Substitutions in an antibody against an SgcJ/EcaC family oxidoreductase

A glutamate on a strand, with an arginine a few places away on either side, marks this site on an SgcJ/EcaC family oxidoreductase from Pseudonocardia sp. The site also takes in a highly charged helical surface and a loop. The binder was an antibody Fv. All structures and binding effects described here were computed, and none was measured.

Target sequence, possibly a single domain: MVQADSGIRTEIDQVNRRFEEALEQGDAAAVGSVYTDDAVLLPPNGPMTNGRDAITKYWQGVMDMGLRGIELRTLSFVQDGDDAAHEIGTASLAIKPEGGEPMTDSVKYVVLWRREAAGEWRLAVDIWNGAG

Starting antibody: VH: DVQLQESGPSLVKPSQTLSLTCSVTGDSVTVLYWSWIRKFPGNRLEYMGYVLNSGSTDYNPSLKSRISITRDTSKNQYYLDLNSVTTEDTATYYCANNRLRYWGQGTLVTVSA VL: DIVLTQSPATLSVTPGNSVSLSCRASQSVYEKLHWYQQKSHESPRLLIKYANTLVSGIPSRFSGSGSGTDFTLSINSVETEDFGMYFCQQSEDRPYTFGGGTKLEIK

A model of the two together, with the target as the first chain:
Amino acid sequence: MVQADSGIRTEIDQVNRRFEEALEQGDAAAVGSVYTDDAVLLPPNGPMTNGRDAITKYWQGVMDMGLRGIELRTLSFVQDGDDAAHEIGTASLAIKPEGGEPMTDSVKYVVLWRREAAGEWRLAVDIWNGAG
Amino acid sequence: DVQLQESGPSLVKPSQTLSLTCSVTGDSVTVLYWSWIRKFPGNRLEYMGYVLNSGSTDYNPSLKSRISITRDTSKNQYYLDLNSVTTEDTATYYCANNRLRYWGQGTLVTVSA
Amino acid sequence: DIVLTQSPATLSVTPGNSVSLSCRASQSVYEKLHWYQQKSHESPRLLIKYANTLVSGIPSRFSGSGSGTDFTLSINSVETEDFGMYFCQQSEDRPYTFGGGTKLEIK
């Protein structure tokens, strides 16, 4: 239904904006809060990260290394059931390493979304790699 | 907070290249790309395109053959070149950040023989 | 390109009264619709982001509503400093586009 897609897409967009804003503020706990408790993060060239606590530490580490900003852009969004959806998108990353020049990186991602019992949508699986 | 300021000539002759500079001061570490927007007489706004700090660009297709947006990150300066201008390019030109939250003051460029 | 149509083109109002400005998109932009004010000799000022989120420092008499294709900017109890141009802008699809504007003027 177009009505259901619009409402859920808006909810997903709001969660993605909370991710962006929390990251720009350097607030790793707030970044971690957008994930489900048992979420899985699959960053490139590294181990899987399991659970919200470990994911929070992952994002803290990345921000400590210089990640300062992110802009997410949804390319496709598909609802897979009442409580499940997947998103394909791209992200631009603003990076300022200590003592280094500002840099930009670009990635492409897939997020599996889950609606929790309280009605909130959160990231359940998050995988990305370089956009090329 | 970020501060932006446009500079360049206010008068350009038809067929010439319009060249403007956006100078950025303040804390810009979270900004992903820098945009150029113009406002025509009659209050029509047009998004022209942007440049990432990496140098990658995205241009409005209506301008793609004439526009070049470049940068010098060491100077925090971002440049607009618009080739082969006509009187229809007369507008106030603005630079802005990627979220269009911070804008320069704007500079009027008149294209006239 | 997504076309944004603003109406009315000009809106005359007596200070103290409330107004609503319309923006209609040619296709769904979901909630990715933003509102700007531009006063004489000033740059555009972002008022509302994402259809209904008031930007920090903007007076609470401004509010936004709508989603999909139909959006409204409301100004409750217009003040004399509110007169000027108002633009909507979408960020769902590139190139980003602006509406043609509504001029808010004193009646």
């Amino acid at each position: 239904m177009v009505q259901a897609d619009s409402g859920i897409r808006t909810e997903i967009d709001q969660v993605n904006r909370r991710f962006e804003e929390a990251l720009e503020q350097g607030d790793a706990a707030a970044v971690g809060s957008v994930y489900t408790d048992d979420a899985v993060l699959l960053p490139p060239n590294g181990p899987m990260t399991n659970g919200r606590d470990a994911i929070t530490k992952y994002w803290q580490g990345v921000m400590d290394m210089g990640l300062r900003g992110i802009e997410l852009r949804t390319l496709s969004f598909v609802q897979d059931g009442d409580d499940a959806a997947h998103e394909i998108g791209t992200a631009s990353l603003a990076i300022k390493p200590e003592g280094g020049e500002p840099m930009t990186d670009s990635v492409k991602y897939v997020v599996l979304w889950r609606r929790e019992a309280a009605g909130e949508w959160r990231l359940a699986v998050d995988i990305w790699n370089g956009a090329g | 907070d970020v501060q932006l300021q446009e500079s360049g000539p206010s008068l350009v002759k038809p067929s010439q290249t319009l060249s403007l500079t956006c100078s950025v001061t303040g804390d810009s570490v979270t900004v992903l790309y820098w945009s150029w927007i113009r406002k025509f007489p009659g209050n029509r706004l047009e998004y022209m395109g942007y440049v990432l700090n990496s140098g990658s660009t995205d241009y409005n297709p209506s301008l793609k053959s004439r526009i070049s947006i470049t940068r010098d990150t060491s100077k925090n300066q971002y440049y607009l070149d618009l080739n082969s201008v006509t009187t229809e390019d007369t507008a106030t030109y603005y630079c802005a950040n990627n979220r269009l939250r911070y804008w320069g003051q704007g500079t009027l460029v008149t294209v006239s023989a | 390109d997504i076309v944004l149509t603003q109406s009315p083109a000009t809106l005359s109002v007596t200070p103290g009264n409330s107004v609503s400005l319309s923006c209609r998109a040619s296709q769904s932009v979901y909630e990715k619709l933003h509102w700007y004010q531009q006063k004489s000799h000033e740059s555009p000022r972002l008022l509302i982001k994402y259809a209904n989120t008031l930007v920090s420092g903007i007076p609470s008499r401004f509010s936004g509503s709508g989603s999909g294709t139909d959006f409204t900017l409301s100004i409750n109890s217009v003040e004399t400093e509110d007169f000027g141009m108002y633009f909507c802008q979408q960020s769902e699809d590139r190139p980003y586009t602006f509406g043609g504007g509504t001029k808010l003027e004193i009646k």

Numbering runs sequentially along each chain. Antibody residues are labelled heavy or light, and all others belong to the target. Each variant was built on and compared with the working design, the best up to that point, which changed only when substitutions were kept.

1. Heavy p.Ser54Ala + light p.Tyr50Phe was predicted to destabilize the complex greatly. Heavy Ser54 had grazed target Thr104, and light Tyr50 had rested against target Arg17. Each substitution removed a hydroxyl, but the variant yielded no reliable pose, so the cause remained unclear.

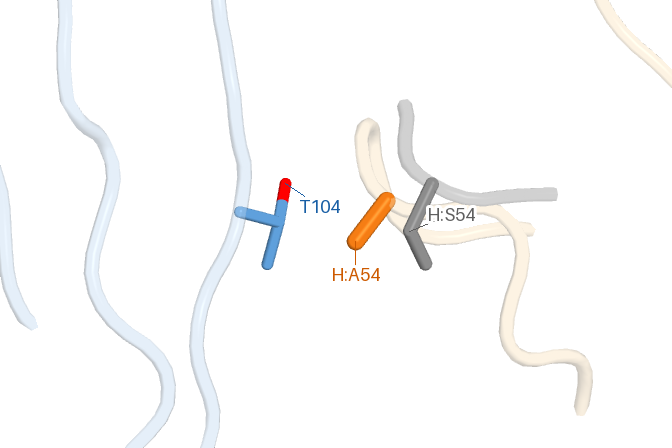
Heavy p.Ser54Ala near target Thr104, with the variant laid onto the earlier pose (old side chain gray, new one orange, target blue). In every panel, a dashed line is a polar contact in that particular model; the text goes by what most predictions agree on, which may be fewer bonds.

2. Heavy p.Val29Ser was predicted to stabilize the complex and was kept. In CDR-H1, the valine had only brushed target Arg68, Ala94 and Lys96. The serine settled against Arg68, as did neighbouring heavy Thr30. A small polar side chain probably suited these charged surroundings better than a branched hydrophobic one.

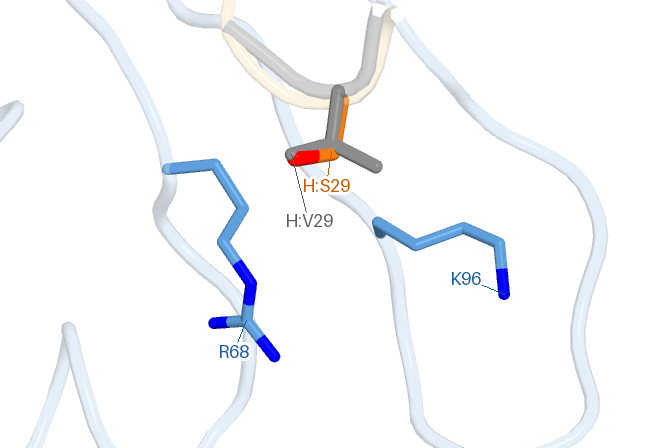
Heavy p.Val29Ser with target Arg68 and Lys96.

3. With light p.Tyr30Ser, predicted stability fell sharply. The CDR-L1 tyrosine had lain against target Ser6 and Arg9, whereas serine made no lasting contact and the antibody adopted a different pose. The broad ring may have helped seat the light chain on the helix.

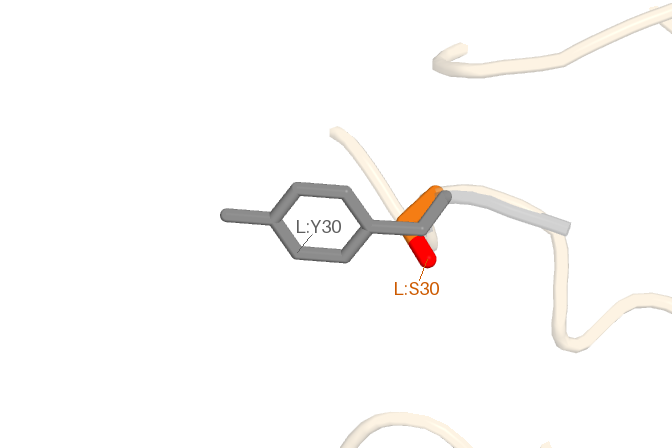
Light p.Tyr30Ser, with the old binder laid onto the new pose and no target residue near enough to draw.

4. Heavy p.Tyr33Leu + heavy p.Ser54Asn was predicted to destabilize the complex. Heavy Tyr33 had leaned on target Glu71 and hydrogen-bonded to it, but leucine scarcely reached it. Heavy Asn54, like the serine, only skimmed Thr104. Heavy Asn98 gained a hydrogen bond to Glu71, while salt bridges from heavy Arg99 to Glu71 and light Asp93 to Arg73 disappeared. The lost ring was a plausible cause, though not isolated here.

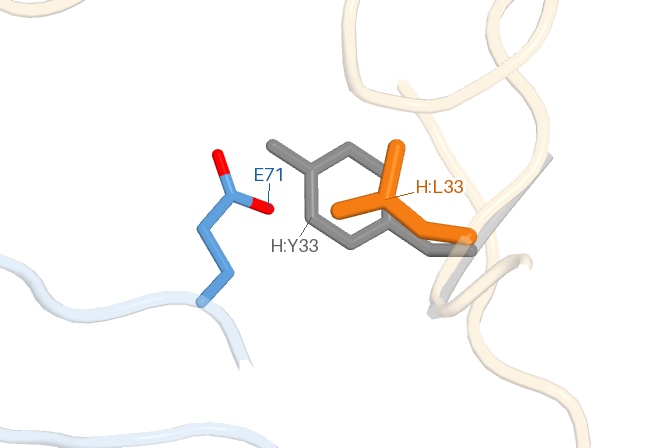
Heavy p.Tyr33Leu with target Glu71.

5. Heavy p.Leu32Ile + light p.Glu31Gln gave a complex predicted to be more stable, and both were kept. The isoleucine retained target Gly69, Ile70, Ser92 and Ala94 but let go of Glu71 and Leu93. Light Glu31 had formed a salt bridge with Arg17 while sitting close to the like-charged Asp13. Neutral glutamine gave up both, stayed against Thr10 and hydrogen-bonded to Gln14. Heavy Asn98 also bonded to Glu71. Relief of repulsion may have outweighed the lost bridge, although neither substitution was tested alone.

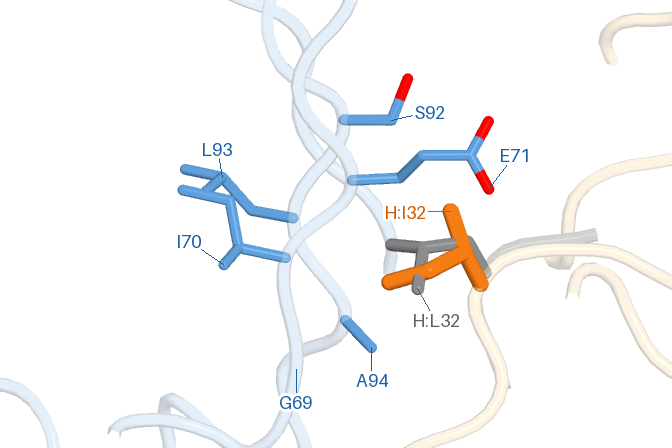
Heavy p.Leu32Ile with target Gly69, Ile70, Glu71, Ser92, Leu93 and Ala94.

6. For heavy p.Asn98Leu + light p.Tyr50Gln, the prediction was strong destabilization. Leucine could not replace the hydrogen bond from heavy Asn98 to target Glu71, and light Gln50 met Arg17 without an aromatic face. Heavy Arg99 lost its bridge to Glu71, and heavy Ile32 and light Tyr30 shed some contact. New links from heavy Tyr33 to Ser92 and heavy Thr73 to Pro102 evidently did not compensate.

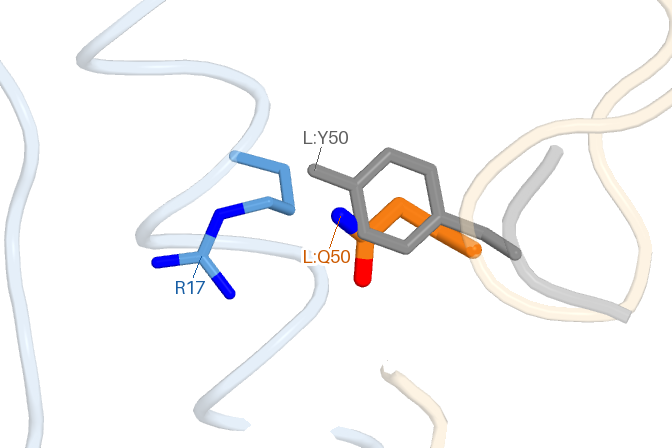
Light p.Tyr50Gln with target Arg17.

7. Heavy p.Ile32Leu + heavy p.Leu52Glu left predicted stability about the same, so the working design stood. The restored leucine regained target Glu71 and Leu93, and the CDR-H2 glutamate lay against Thr104 as its predecessor had. Unless opposing effects cancelled, heavy position 32 accepted either isomer, which pointed tentatively to light Gln31 as the source of the gain in variant 5.

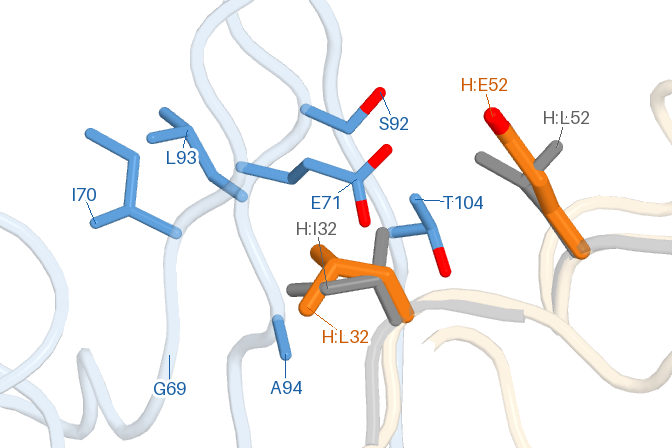
Heavy p.Ile32Leu + heavy p.Leu52Glu with target Gly69 to Glu71, Ser92 to Ala94, and Thr104.

8. Light p.Tyr30Arg + light p.Lys32His was predicted to destabilize the complex severely. Light Tyr30 had covered target Ser6 and Arg9, while light Lys32 had touched Asp13 and lain near the like-charged Arg9. No dependable pose emerged. An arginine facing Arg9 might have been repelled, but the histidine could also have contributed.

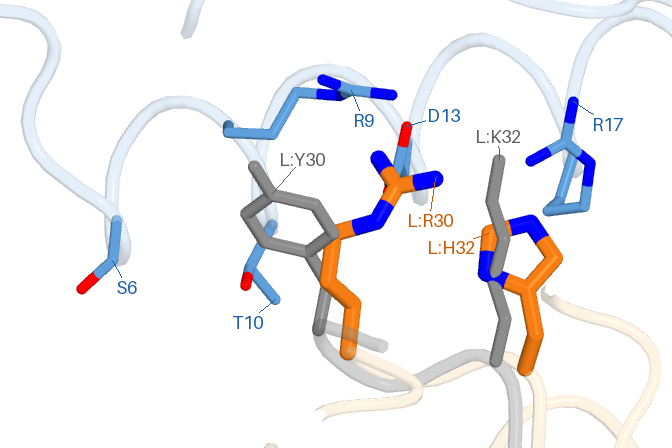
Light p.Tyr30Arg + light p.Lys32His with target Ser6, Arg9, Thr10, Asp13 and Arg17.

9. Heavy p.Arg99Asn brought a large predicted destabilization. This CDR-H3 arginine had formed salt bridges with target Glu20, Glu24 and Glu71 and a hydrogen bond to the Ile70 backbone. Asparagine held none of these, and the contacts of heavy Asn98 with Glu71 and heavy Ile32 with Gly69 went too. The acidic cluster apparently called for a long, positively charged side chain.

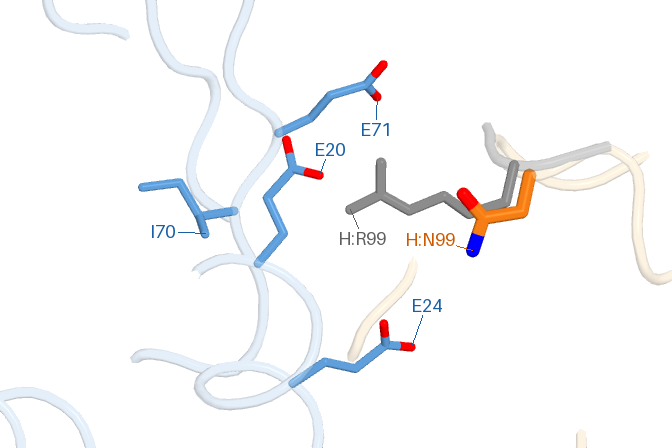
Heavy p.Arg99Asn with target Glu20, Glu24, Ile70 and Glu71.

10. Heavy p.Tyr33Phe was predicted neither to stabilize nor to destabilize the complex appreciably, and was not kept. Phenylalanine still lay against target Glu71 but could not hydrogen-bond to it. The ring therefore seemed to matter more than the hydroxyl.

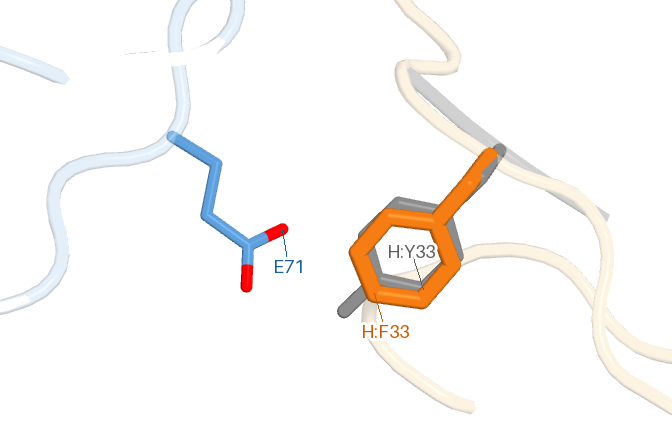
Heavy p.Tyr33Phe with target Glu71.

11. After heavy p.Asn53Tyr, predicted stability was essentially unchanged, and the asparagine stayed. Tyrosine kept the contact with target Pro102, reached Met103 and made a backbone hydrogen bond to Thr104. Heavy Thr30 meanwhile left Arg68, so gains and losses may have balanced.

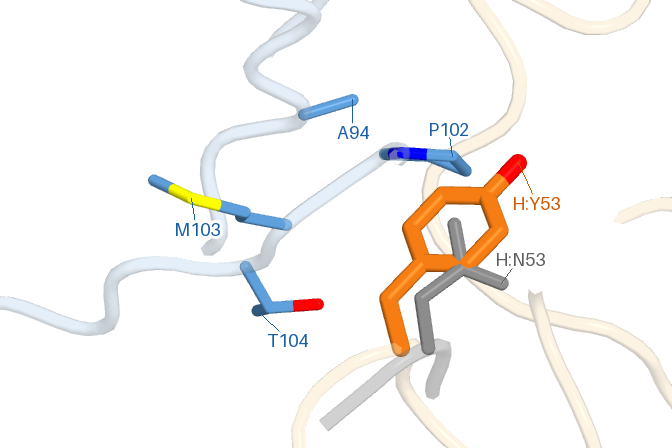
Heavy p.Asn53Tyr with target Ala94, Pro102, Met103 and Thr104.

12. Heavy p.Ile32Phe + heavy p.Asn53Asp was predicted to destabilize the complex markedly. Phenylalanine touched target Glu71 and Ala94 but lost Gly69, Ile70 and Ser92, and both heavy Asn98 and heavy Arg99 released Glu71. The aspartate remained against Pro102. The ring was perhaps too bulky for this strand surface, though the added negative charge could not be excluded as a cause.

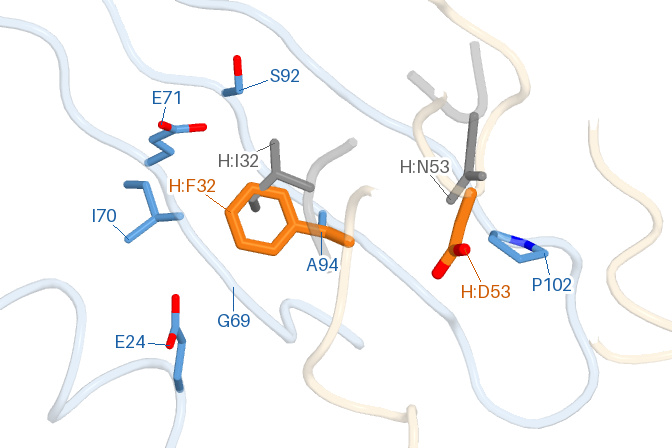
Heavy p.Ile32Phe + heavy p.Asn53Asp with target residues including Gly69, Ile70, Glu71, Ser92, Ala94 and Pro102.

13. Heavy p.Leu52Tyr + light p.Tyr30Phe had little predicted effect on stability and was set aside. Heavy Tyr52 still met target Thr104, and light Phe30 kept Arg9 while losing Ser6. Heavy Ser29 reached Lys96 and light Glu92 made a backbone hydrogen bond to Arg73, but heavy Asn98 lost its bond to Glu71. Alongside variant 3, this suggested that light position 30 depended chiefly on its ring.

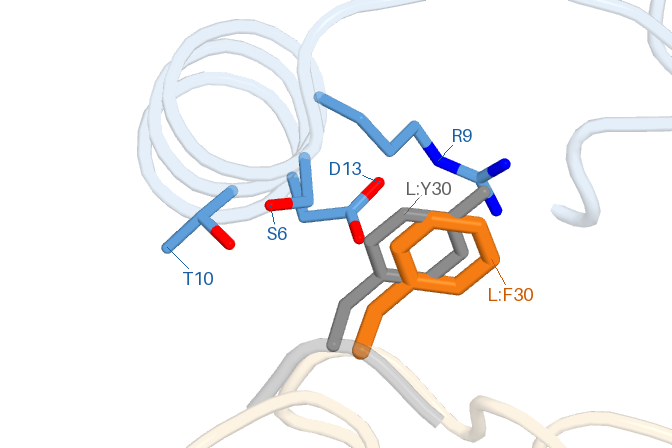
Light p.Tyr30Phe with target Ser6, Arg9, Thr10 and Asp13.

14. Heavy p.Leu52Asp + light p.Asp93Glu was predicted to stabilize the complex, and both joined the working design. The aspartate stayed against target Thr104, while new backbone-involving hydrogen bonds linked heavy Ile32 and heavy Ser54 to that residue. In CDR-L3, the glutamate lost the salt bridge that light Asp93 had made with Arg73. A shorter side chain at heavy position 52 may have let the loops approach the strand, but the credit could not be divided.

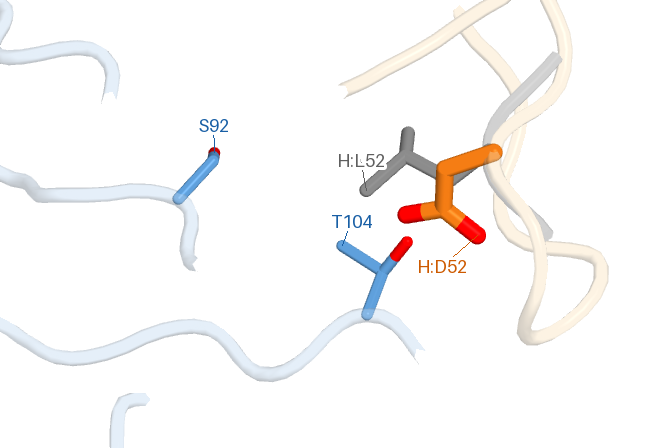
Heavy p.Leu52Asp with target Ser92 and Thr104.

15. Heavy p.Asn98Tyr + light p.Tyr50Leu caused a steep drop in predicted stability. Heavy Tyr98 hydrogen-bonded to target Glu24 instead of Glu71, which it still touched, and light Leu50 remained against Arg17. These contacts did not explain so large a loss. As in variant 6, both positions changed together, so either could have been responsible.

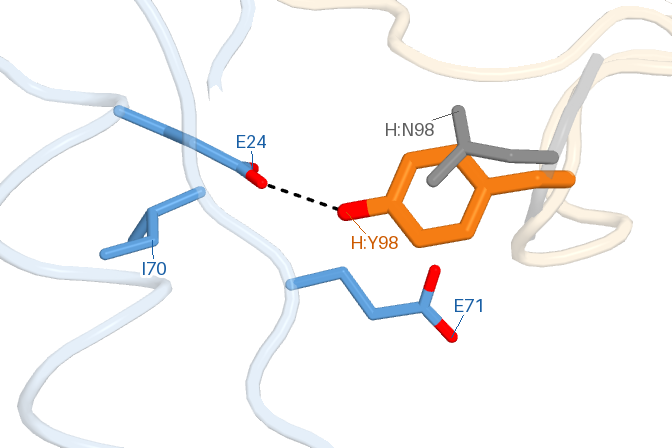
Heavy p.Asn98Tyr with target Glu24, Ile70 and Glu71.

16. Heavy p.Tyr33Leu, now on its own, was predicted to destabilize the complex. Leucine again made only glancing contact with target Glu71. Heavy Ile32 picked up Glu71 but lost its backbone hydrogen bond to Thr104. Since phenylalanine had been tolerated, the missing aromatic surface was the likeliest explanation.

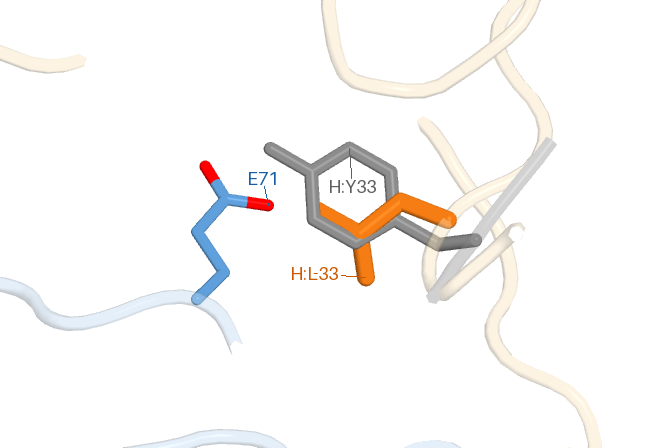
Heavy p.Tyr33Leu with target Glu71.

17. With heavy p.Arg99Gly, the complex was predicted to be less stable. The salt bridges to target Glu20 and Glu24 and the bond to the Ile70 backbone vanished, and heavy Asn98 lost Glu71. This again suggested a need for charge and reach. The contacts did not show why the penalty was milder than with asparagine, which was tried in an earlier working design.

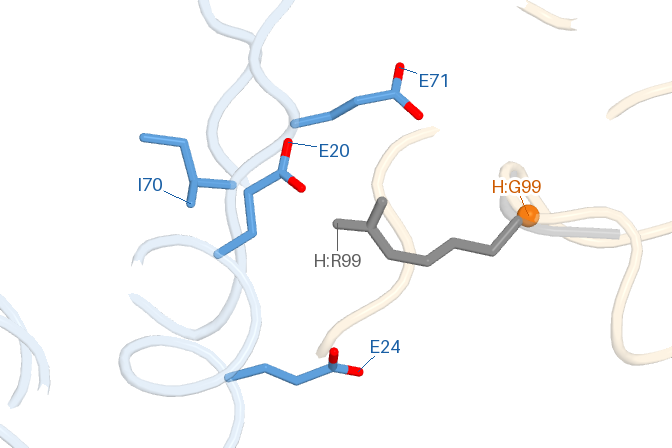
Heavy p.Arg99Gly with target Glu20, Glu24, Ile70 and Glu71.

The best design overall was variant 14, carrying heavy p.Val29Ser + heavy p.Leu32Ile + heavy p.Leu52Asp + light p.Glu31Gln + light p.Asp93Glu. Its complex was predicted to be far more stable than the starting one, with a confidently modelled interface.

Final antibody: VH: DVQLQESGPSLVKPSQTLSLTCSVTGDSSTVIYWSWIRKFPGNRLEYMGYVDNSGSTDYNPSLKSRISITRDTSKNQYYLDLNSVTTEDTATYYCANNRLRYWGQGTLVTVSA VL: DIVLTQSPATLSVTPGNSVSLSCRASQSVYQKLHWYQQKSHESPRLLIKYANTLVSGIPSRFSGSGSGTDFTLSINSVETEDFGMYFCQQSEERPYTFGGGTKLEIK

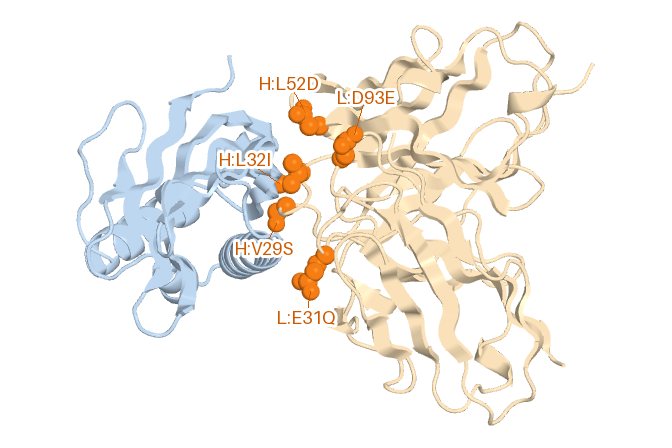
The whole final complex, with the target pale blue, the antibody pale orange and side chains that differ from the start as orange spheres.

The predictions favored an interface built around an arginine at heavy 99, facing target Glu20 and Glu24, and aromatic rings at heavy 33 and light 30, against Glu71 and Arg9. Those rings appeared able to do without their hydroxyls. A small polar residue suited heavy 29 beside Arg68, and leucine or isoleucine suited heavy 32. Evidence from paired substitutions, which was less direct, favored a neutral amide at light 31 near Asp13 and aspartate at heavy 52 beside Thr104. It also supported retaining heavy Asn98 at Glu71 and light Tyr50 at Arg17. The final salt bridges from light Lys49, Glu92 and Arg94 to target Glu21, Arg9 and Glu71, respectively, were never tested by substitution.

The clearest things to avoid were removing the heavy 99 arginine and giving up the ring at heavy 33 or light 30. More tentatively, the predictions disfavored a bulky aromatic at heavy 32 and like charges facing target Arg9 or Asp13.